# Mutating a Minibinder Against DivIC

A phenylalanine juts from a helix of DivIC, a cell division protein of Bacillus subtilis, near where a run of basic residues gives way to hydrophobic ones. This protein is the target for a 92-residue minibinder.

Target sequence: MNFSRERTITEIQNDYKEQVERQNQLKKRRRKGLYRRLTVFGALVFLTAIVLASSVWSQTSSLSAKEEKKEQLEKELKSLKTKQTDLKEEISKLKDEDYVTELARRDLFMSGDGEIIFNVEKKSK

Starting binder: SPRIDEMRREVREARRVIRALRAGGPSEALRGQLELAEIPLDMAEEILDDLEEMEEEGELDEDDEDLAAMPLEAALLVVNFVIAQAIIEANN

Predicted complex (target, then binder):
Amino acid sequence: MNFSRERTITEIQNDYKEQVERQNQLKKRRRKGLYRRLTVFGALVFLTAIVLASSVWSQTSSLSAKEEKKEQLEKELKSLKTKQTDLKEEISKLKDEDYVTELARRDLFMSGDGEIIFNVEKKSK
Amino acid sequence: SPRIDEMRREVREARRVIRALRAGGPSEALRGQLELAEIPLDMAEEILDDLEEMEEEGELDEDDEDLAAMPLEAALLVVNFVIAQAIIEANN
Repeated sequence: MNFSRERTITEIQNDYKEQVERQNQLKKRRRKGLYRRLTVFGALVFLTAIVLASSVWSQTSSLSAKEEKKEQLEKELKSLKTKQTDLKEEISKLKDEDYVTELARRDLFMSGDGEIIFNVEKKSK
Repeated sequence: SPRIDEMRREVREARRVIRALRAGGPSEALRGQLELAEIPLDMAEEILDDLEEMEEEGELDEDDEDLAAMPLEAALLVVNFVIAQAIIEANN
């Protein structure tokens, strides 16, 4: 009688352990299935990203060409500004040569109209 | 889990936006991108369904949730990039 009761308790304990182990094996199988789907999903996302990157690359090429054209226009503006500065400098040098020549003419000889030159230079501005 | 609920909300919102953009008459190139973007969204919904089922049975732990979140977030980034491209093109 007592021996039969002890066997029944032991069998219930063994059945409980076996059910817990079965649940753990089922959980491992579900996790394995999830990991397989995650792997396929990750590959799909990666392929989608590659296709989209190729598409963006084509669109970015147009933007790069536009940016290069803007840079070229900025270089042309700087070149024109540099040329304007050089021309102003050259005019200033010519102004100084005329002034030196006028001083030498005034010191050596007093034959000519010194004031007419000033009016011409004023108009060149 | 609030993380799974948040990710499902983001996937559904992205799908709604993509379908609205497709209905709006996109360019030929954009239409292909929008169609391609629906595929990772459909798979993300399936993975979220699996995660939710595992959570209801008490089988989902934090490590499994973190591992699944990485490709789900990557998919959302890719899809959101497509949506941003579509919005930029629509404004041009």

Every structure and outcome here is computed, and none is measured. Target residues are called so, and all others belong to the binder. The baseline is the best design so far.

1. The starting binder has no reliable placement on the target, so its contacts are unknown. What is Q33L+E57A+E62P expected to do to binding? Nothing appreciable. Removing these polar side chains from helices 2 and 3 leaves the design just as poor.

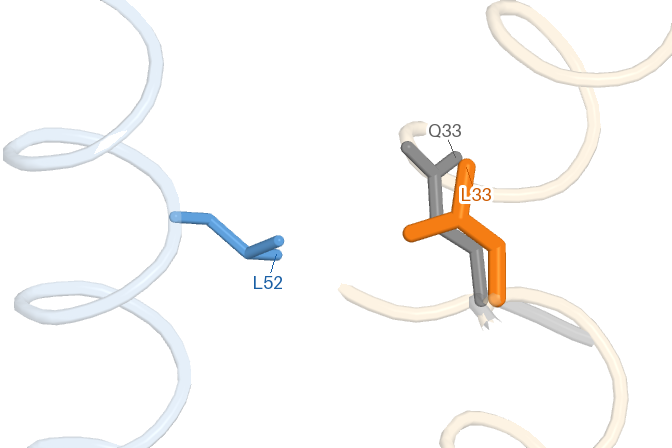
Q33L near target L52, with the old binder overlaid on the new pose, the old side chain gray, the new one orange and target residues blue. Dashes in these pictures mark polar contacts in a single prediction; the description keeps to bonds found in a majority of the models.

2. Is I39H+E57T+D61Y, in helix 2 and the following loop, a favorable change? It is predicted to be neutral. The binder still finds no definite position.

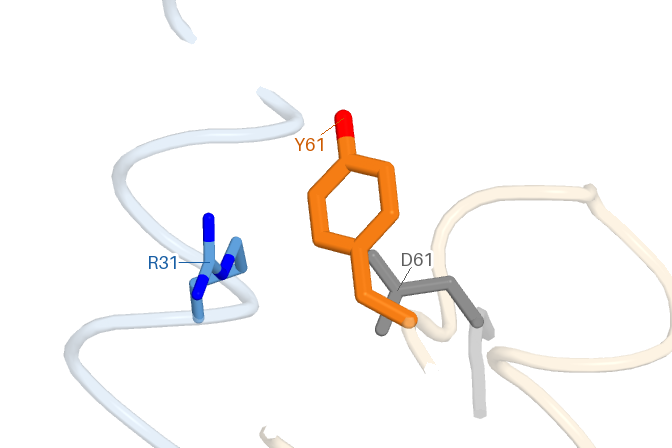
D61Y beside target R31.

3. With Q33H in helix 2, how does the binder compare with the baseline? It is predicted to bind comparably, with no dependable contacts to interpret.

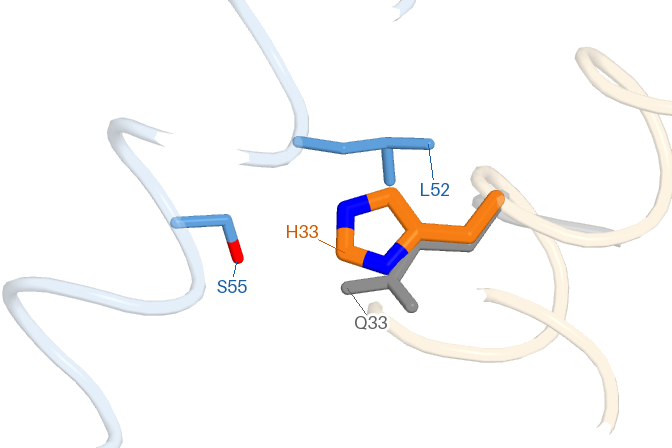
Q33H near target L52 and S55, with the old binder overlaid on the new pose.

4. Q33L+D64L puts leucines in helices 2 and 3. Is this variant worse? No, its predicted binding is equally poor. The added hydrophobic surface does not settle the binder.

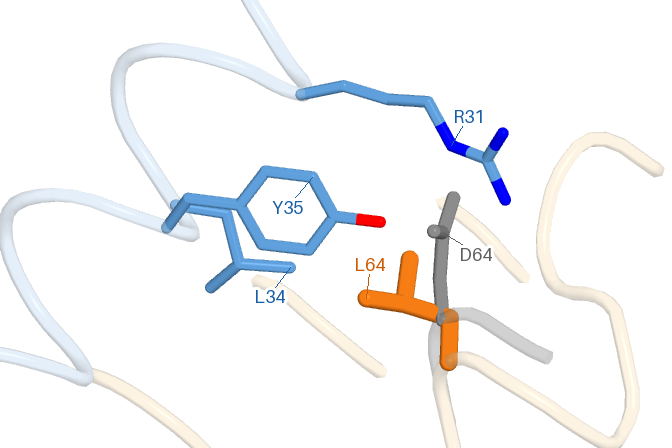
D64L with target R31, L34 and Y35.

5. What effect should L67D, which adds a negative charge to helix 3, have on binding? None is expected. Placement stays uncertain, despite the target's many basic residues.

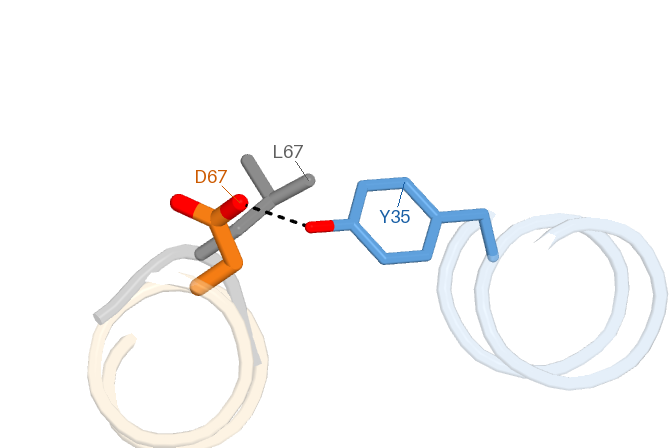
L67D beside target Y35.

6. Does L36S, which puts a small polar side chain in helix 2, favor binding? It is predicted neither to help nor to harm, and the complex remains ill defined.

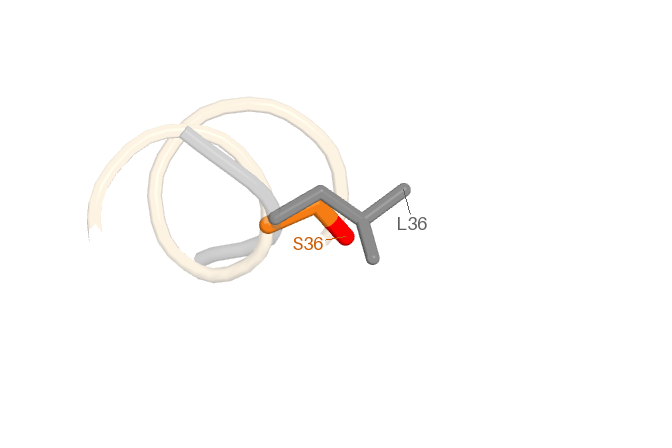
L36S, with the old binder overlaid on the new pose and no target residue close enough to draw.

7. After D5R+E10R+V17R adds arginines to helix 1, how does binding compare? It is modelled as equally poor, again without a settled position. The starting design remains the baseline.

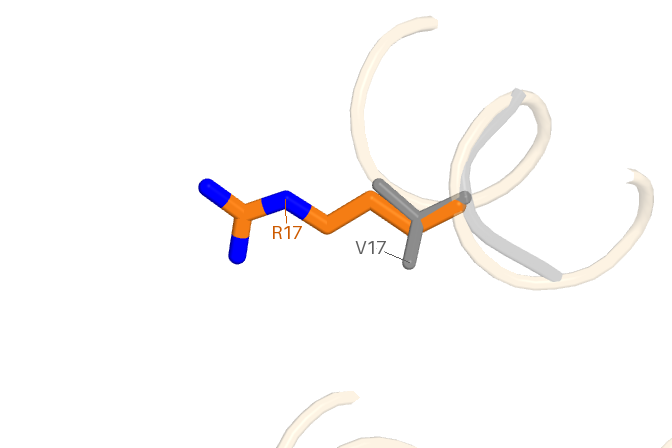
V17R, with the old binder overlaid on the new pose and no target residue nearby.

8. P40N replaces a proline within helix 2. Is this variant worse than the baseline? No, it is predicted to bind far better, and it becomes the baseline. The binder now lies along the target helix, with N40 resting against target L44 and hydrogen bonding to target T48. Proline cannot donate a backbone hydrogen bond, so the gain may reflect a more regular helix as well as the new polar contact.

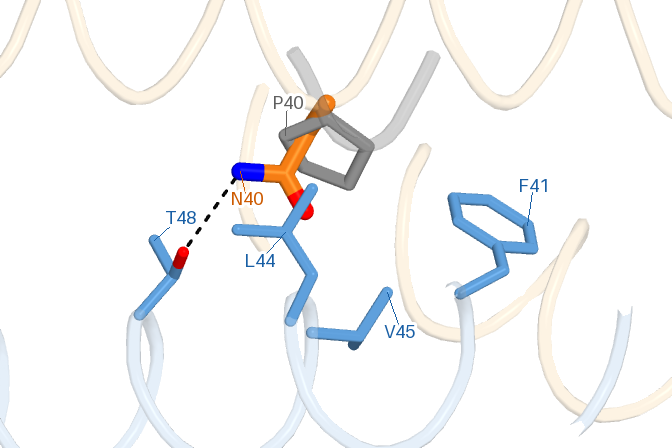
P40N with target F41, L44, V45 and T48.

9. E46 grazes target R37, while in helix 3 A68 meets target L38 and V78 meets target T48. What is the expected effect of E46D+A68L+V78W? Binding is expected to diminish greatly, and the variant is dropped. Reliable placement is lost. The larger leucine or tryptophan may crowd a close fit, but no single mutation can be blamed.

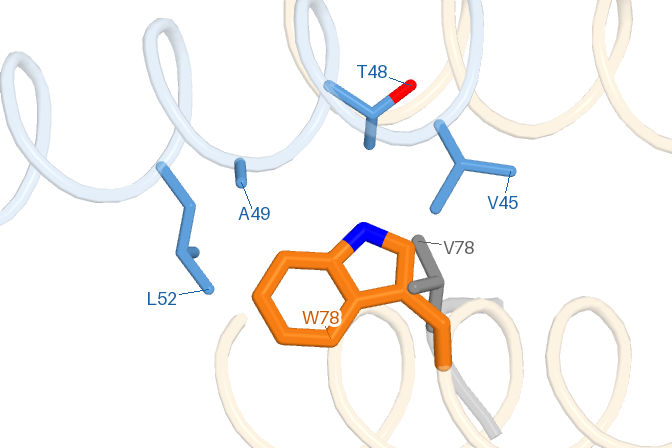
V78W with target V45, T48, A49 and L52, the old binder overlaid on the new pose.

10. A44, in helix 2, sits against target F41. Is A44M favorable? No, it is predicted to be unfavorable, so alanine stays. Methionine still meets target F41, and new contacts appear elsewhere, but N40 leaves target L44, L67 leaves target L38 and Q33 loses its hydrogen bond to target S55. The longer side chain probably shifts the binder by taking up room the ring needs.

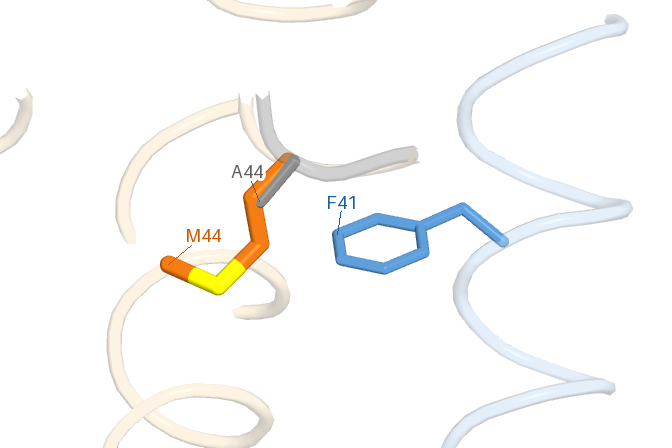
A44M beside target F41, with the old binder overlaid on the new pose.

11. M43 covers target F41 and L44, loop residue E59 pairs with target R30, and L72 touches target F41. Following M43W+E59Y+L72F, how does the binder compare? It is predicted to bind comparably, and the baseline stands. W43 adds target V40, and Y59 trades the salt bridge for contact with target L26, K27 and R30, while F72 only brushes target F41. Gains and losses may cancel.

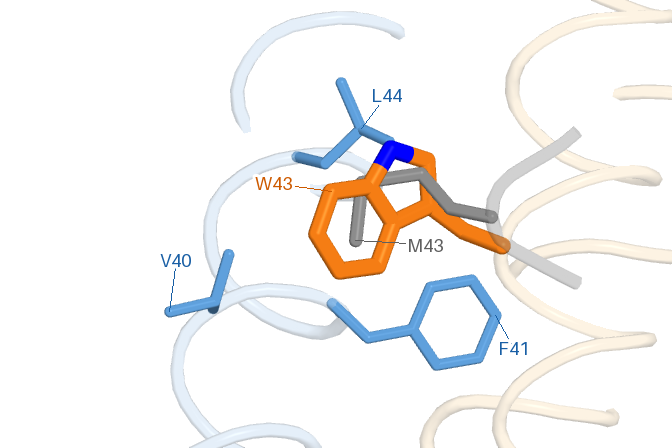
M43W with target V40, F41 and L44.

12. In helix 3, L67 and A68 lie against target L38, and Q85 hydrogen bonds to target Q59. Is L67Y+A68Y+Q85Y worse? Yes, predicted binding is worse, and the variant is set aside. Y67 meets target Y35, Y68 spans target L34, Y35 and L38, and Y85 keeps the hydrogen bond while reaching target L52, S55 and V56. However, Q33, I47 and M54 lose their contacts with target L52, R37 and L34, respectively. Bulk on helix 3 may lever helix 2 away.

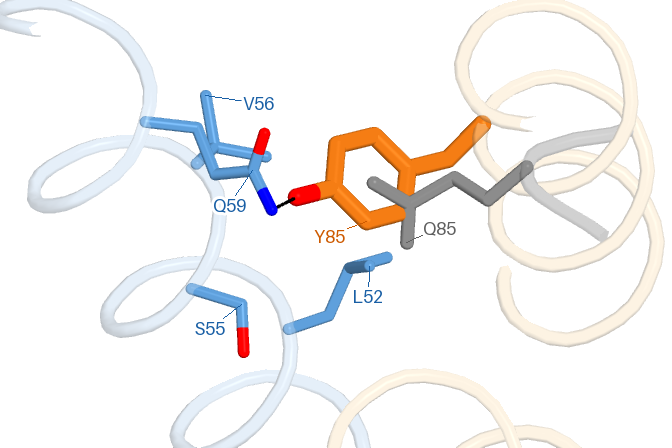
Q85Y with target L52, S55, V56 and Q59.

13. Q33 touches target L52 and hydrogen bonds to target S55, and E59 pairs with target R30. What should Q33H+E59D do? It is expected to enhance binding slightly, and both mutations are kept. H33 stays on target L52 without the hydrogen bond, and L36 gains target V51. D59 retains the salt bridge, touches target K27 and makes a backbone hydrogen bond with target R31. The shorter acid may suit this loop, but the credit is uncertain, since Q33H alone was tried only in an unplaced binder.

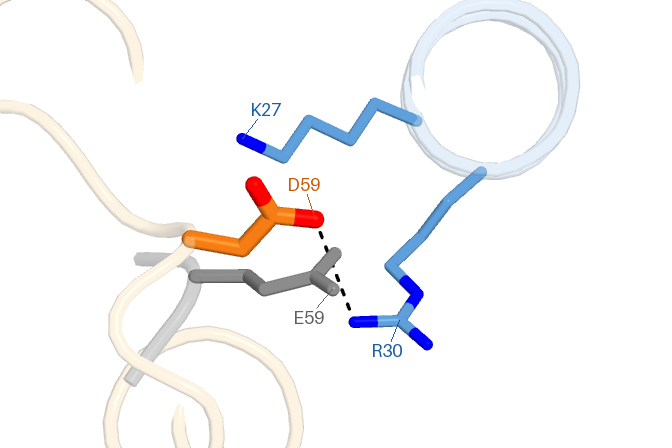
E59D with target K27 and R30.

14. D61 and D64 both form salt bridges with target R31, and D64 hydrogen bonds to target Y35. Is D61E+D64Q favorable? It is predicted to be neutral and is not kept. E61 preserves its salt bridge, Q64 merely rests on target R31, and H33 gains a hydrogen bond to target S55. The charge at position 64 seems dispensable in this setting.

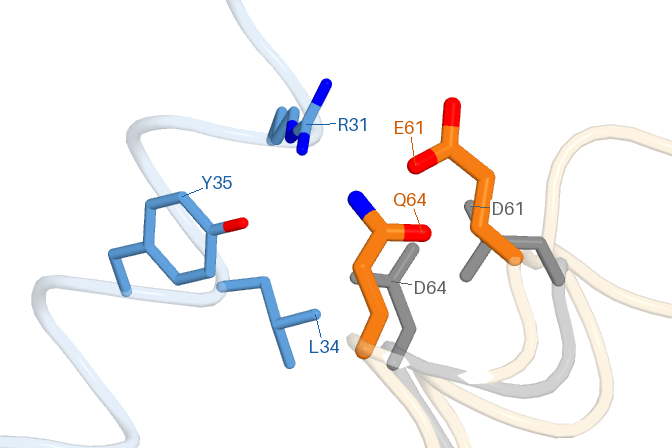
D61E+D64Q with target R31, L34 and Y35.

15. P71, in helix 3, touches target L38 and F41, whereas A29 and L77 make no lasting target contact. How does A29E+P71F+L77A compare with the baseline? It is predicted to bind better and becomes the baseline. E29 hydrogen bonds to target S55, F71 covers target L38, F41 and G42, and A77 stays out of the interface. D61 switches from target R31 to target K27. The ring plausibly fills the space over the glycine, and losing proline may steady the helix, though no variant separates these mutations.

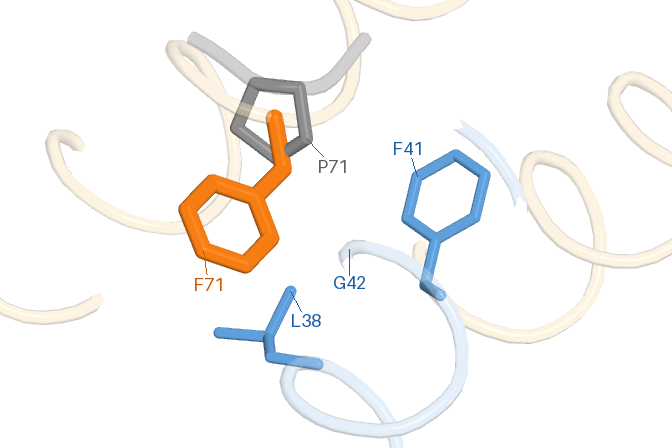
P71F with target L38, F41 and G42.

16. E35 has no regular target partner, while E57, late in helix 2, pairs with target R30. Is E35D+E57A worse? No, it is predicted to be equivalent, and the baseline stays. A57 hardly reaches target R30, but E53 takes up the salt bridge, which probably compensates.

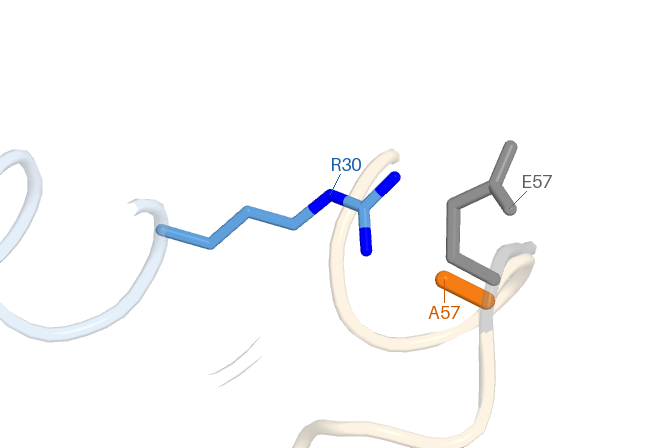
E57A beside target R30.

17. I47 meets target R37, L38 and F41; D59 meets target K27 and R30; and F71 meets target L38, F41 and G42. What is expected of I47V+D59Y+F71W? No real change in binding is expected, and the variant is not adopted. V47 keeps the same partners, Y59 touches target L26, K27 and R30 without a salt bridge, and W71 exchanges target L38 for target V45. A new salt bridge between E46 and target R37 may offset the lost one.

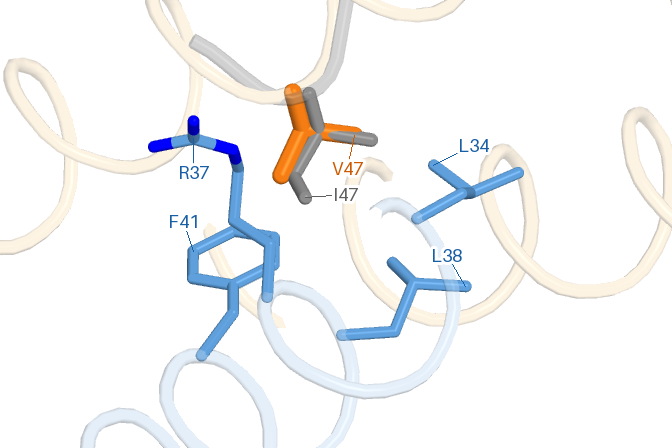
I47V with target L34, R37, L38 and F41.

18. N40 touches target L44 and hydrogen bonds to target T48, M54 lies on target R30 and L34, and D64 bonds with target R31 and Y35. Is N40W+M54F+D64M favorable? No, it is predicted to be highly unfavorable and is discarded. The binder no longer settles on the target. Tryptophan at position 40 is a natural suspect, given the effect of P40N, but the other mutations may contribute.

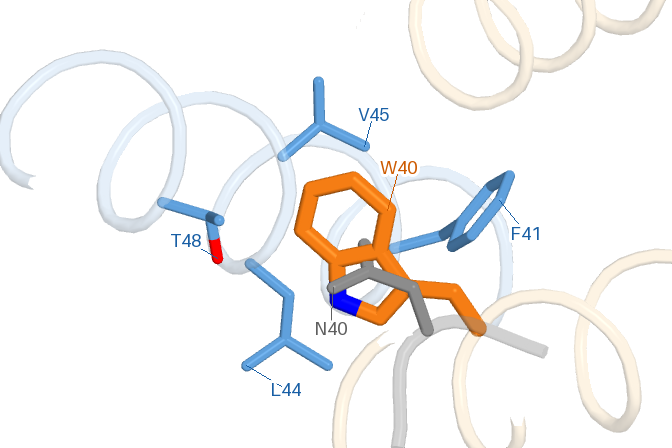
N40W with target F41, L44, V45 and T48.

19. I39, in helix 2, rests on target L44. Following I39M, how does the binder compare? It is predicted to bind comparably, so isoleucine stays. Methionine only skims target L44, which suggests that close contact from this position matters little.

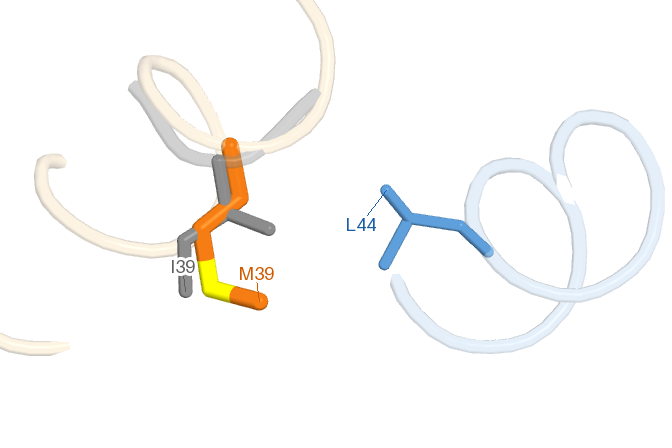
I39M beside target L44.

The best design is variant 15, which carries A29E+Q33H+P40N+E59D+P71F+L77A relative to the start. It is predicted to bind far better than the starting binder, with moderate confidence in the modelled interface.

Final binder: SPRIDEMRREVREARRVIRALRAGGPSEELRGHLELAEINLDMAEEILDDLEEMEEEGDLDEDDEDLAAMFLEAALAVVNFVIAQAIIEANN

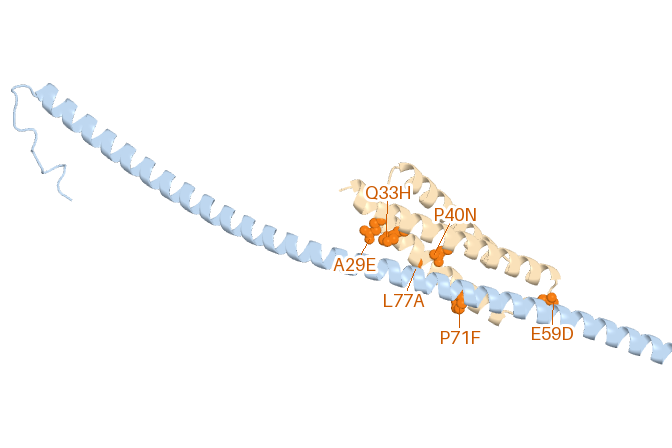
The final complex, with the target pale blue, the binder pale orange and side chains that differ from the start as orange spheres.

The predictions favor a binder that lays two helices along the target helix and follows its changing chemistry. The clearest preference is for asparagine over proline at position 40, beside target L44 and T48. Around target L38 and F41, the favored surface is hydrophobic: M43, I47, L67, F71 and L72, interspersed with small A44, A68 and A75.

At the basic end, the acids D50, E57, D59, D61 and D64 face target K27, R30, R31 and R37, although several of these salt bridges appear replaceable. Nearby, L51 and M54 cover target L34. At the other end, H33, L36, F81 and V82 cover target V51, L52 and V56, and E29 offers target S55 a hydrogen bond.

The predictions disfavor proline at position 40 and methionine at position 44. They also disfavor the combinations that enlarge A68 and V78, place tyrosines along helix 3, or put bulky hydrophobic residues at positions 40, 54 and 64. Larger side chains appear acceptable where there is room, as at positions 43 and 71, but extra contact alone does not ensure better predicted binding.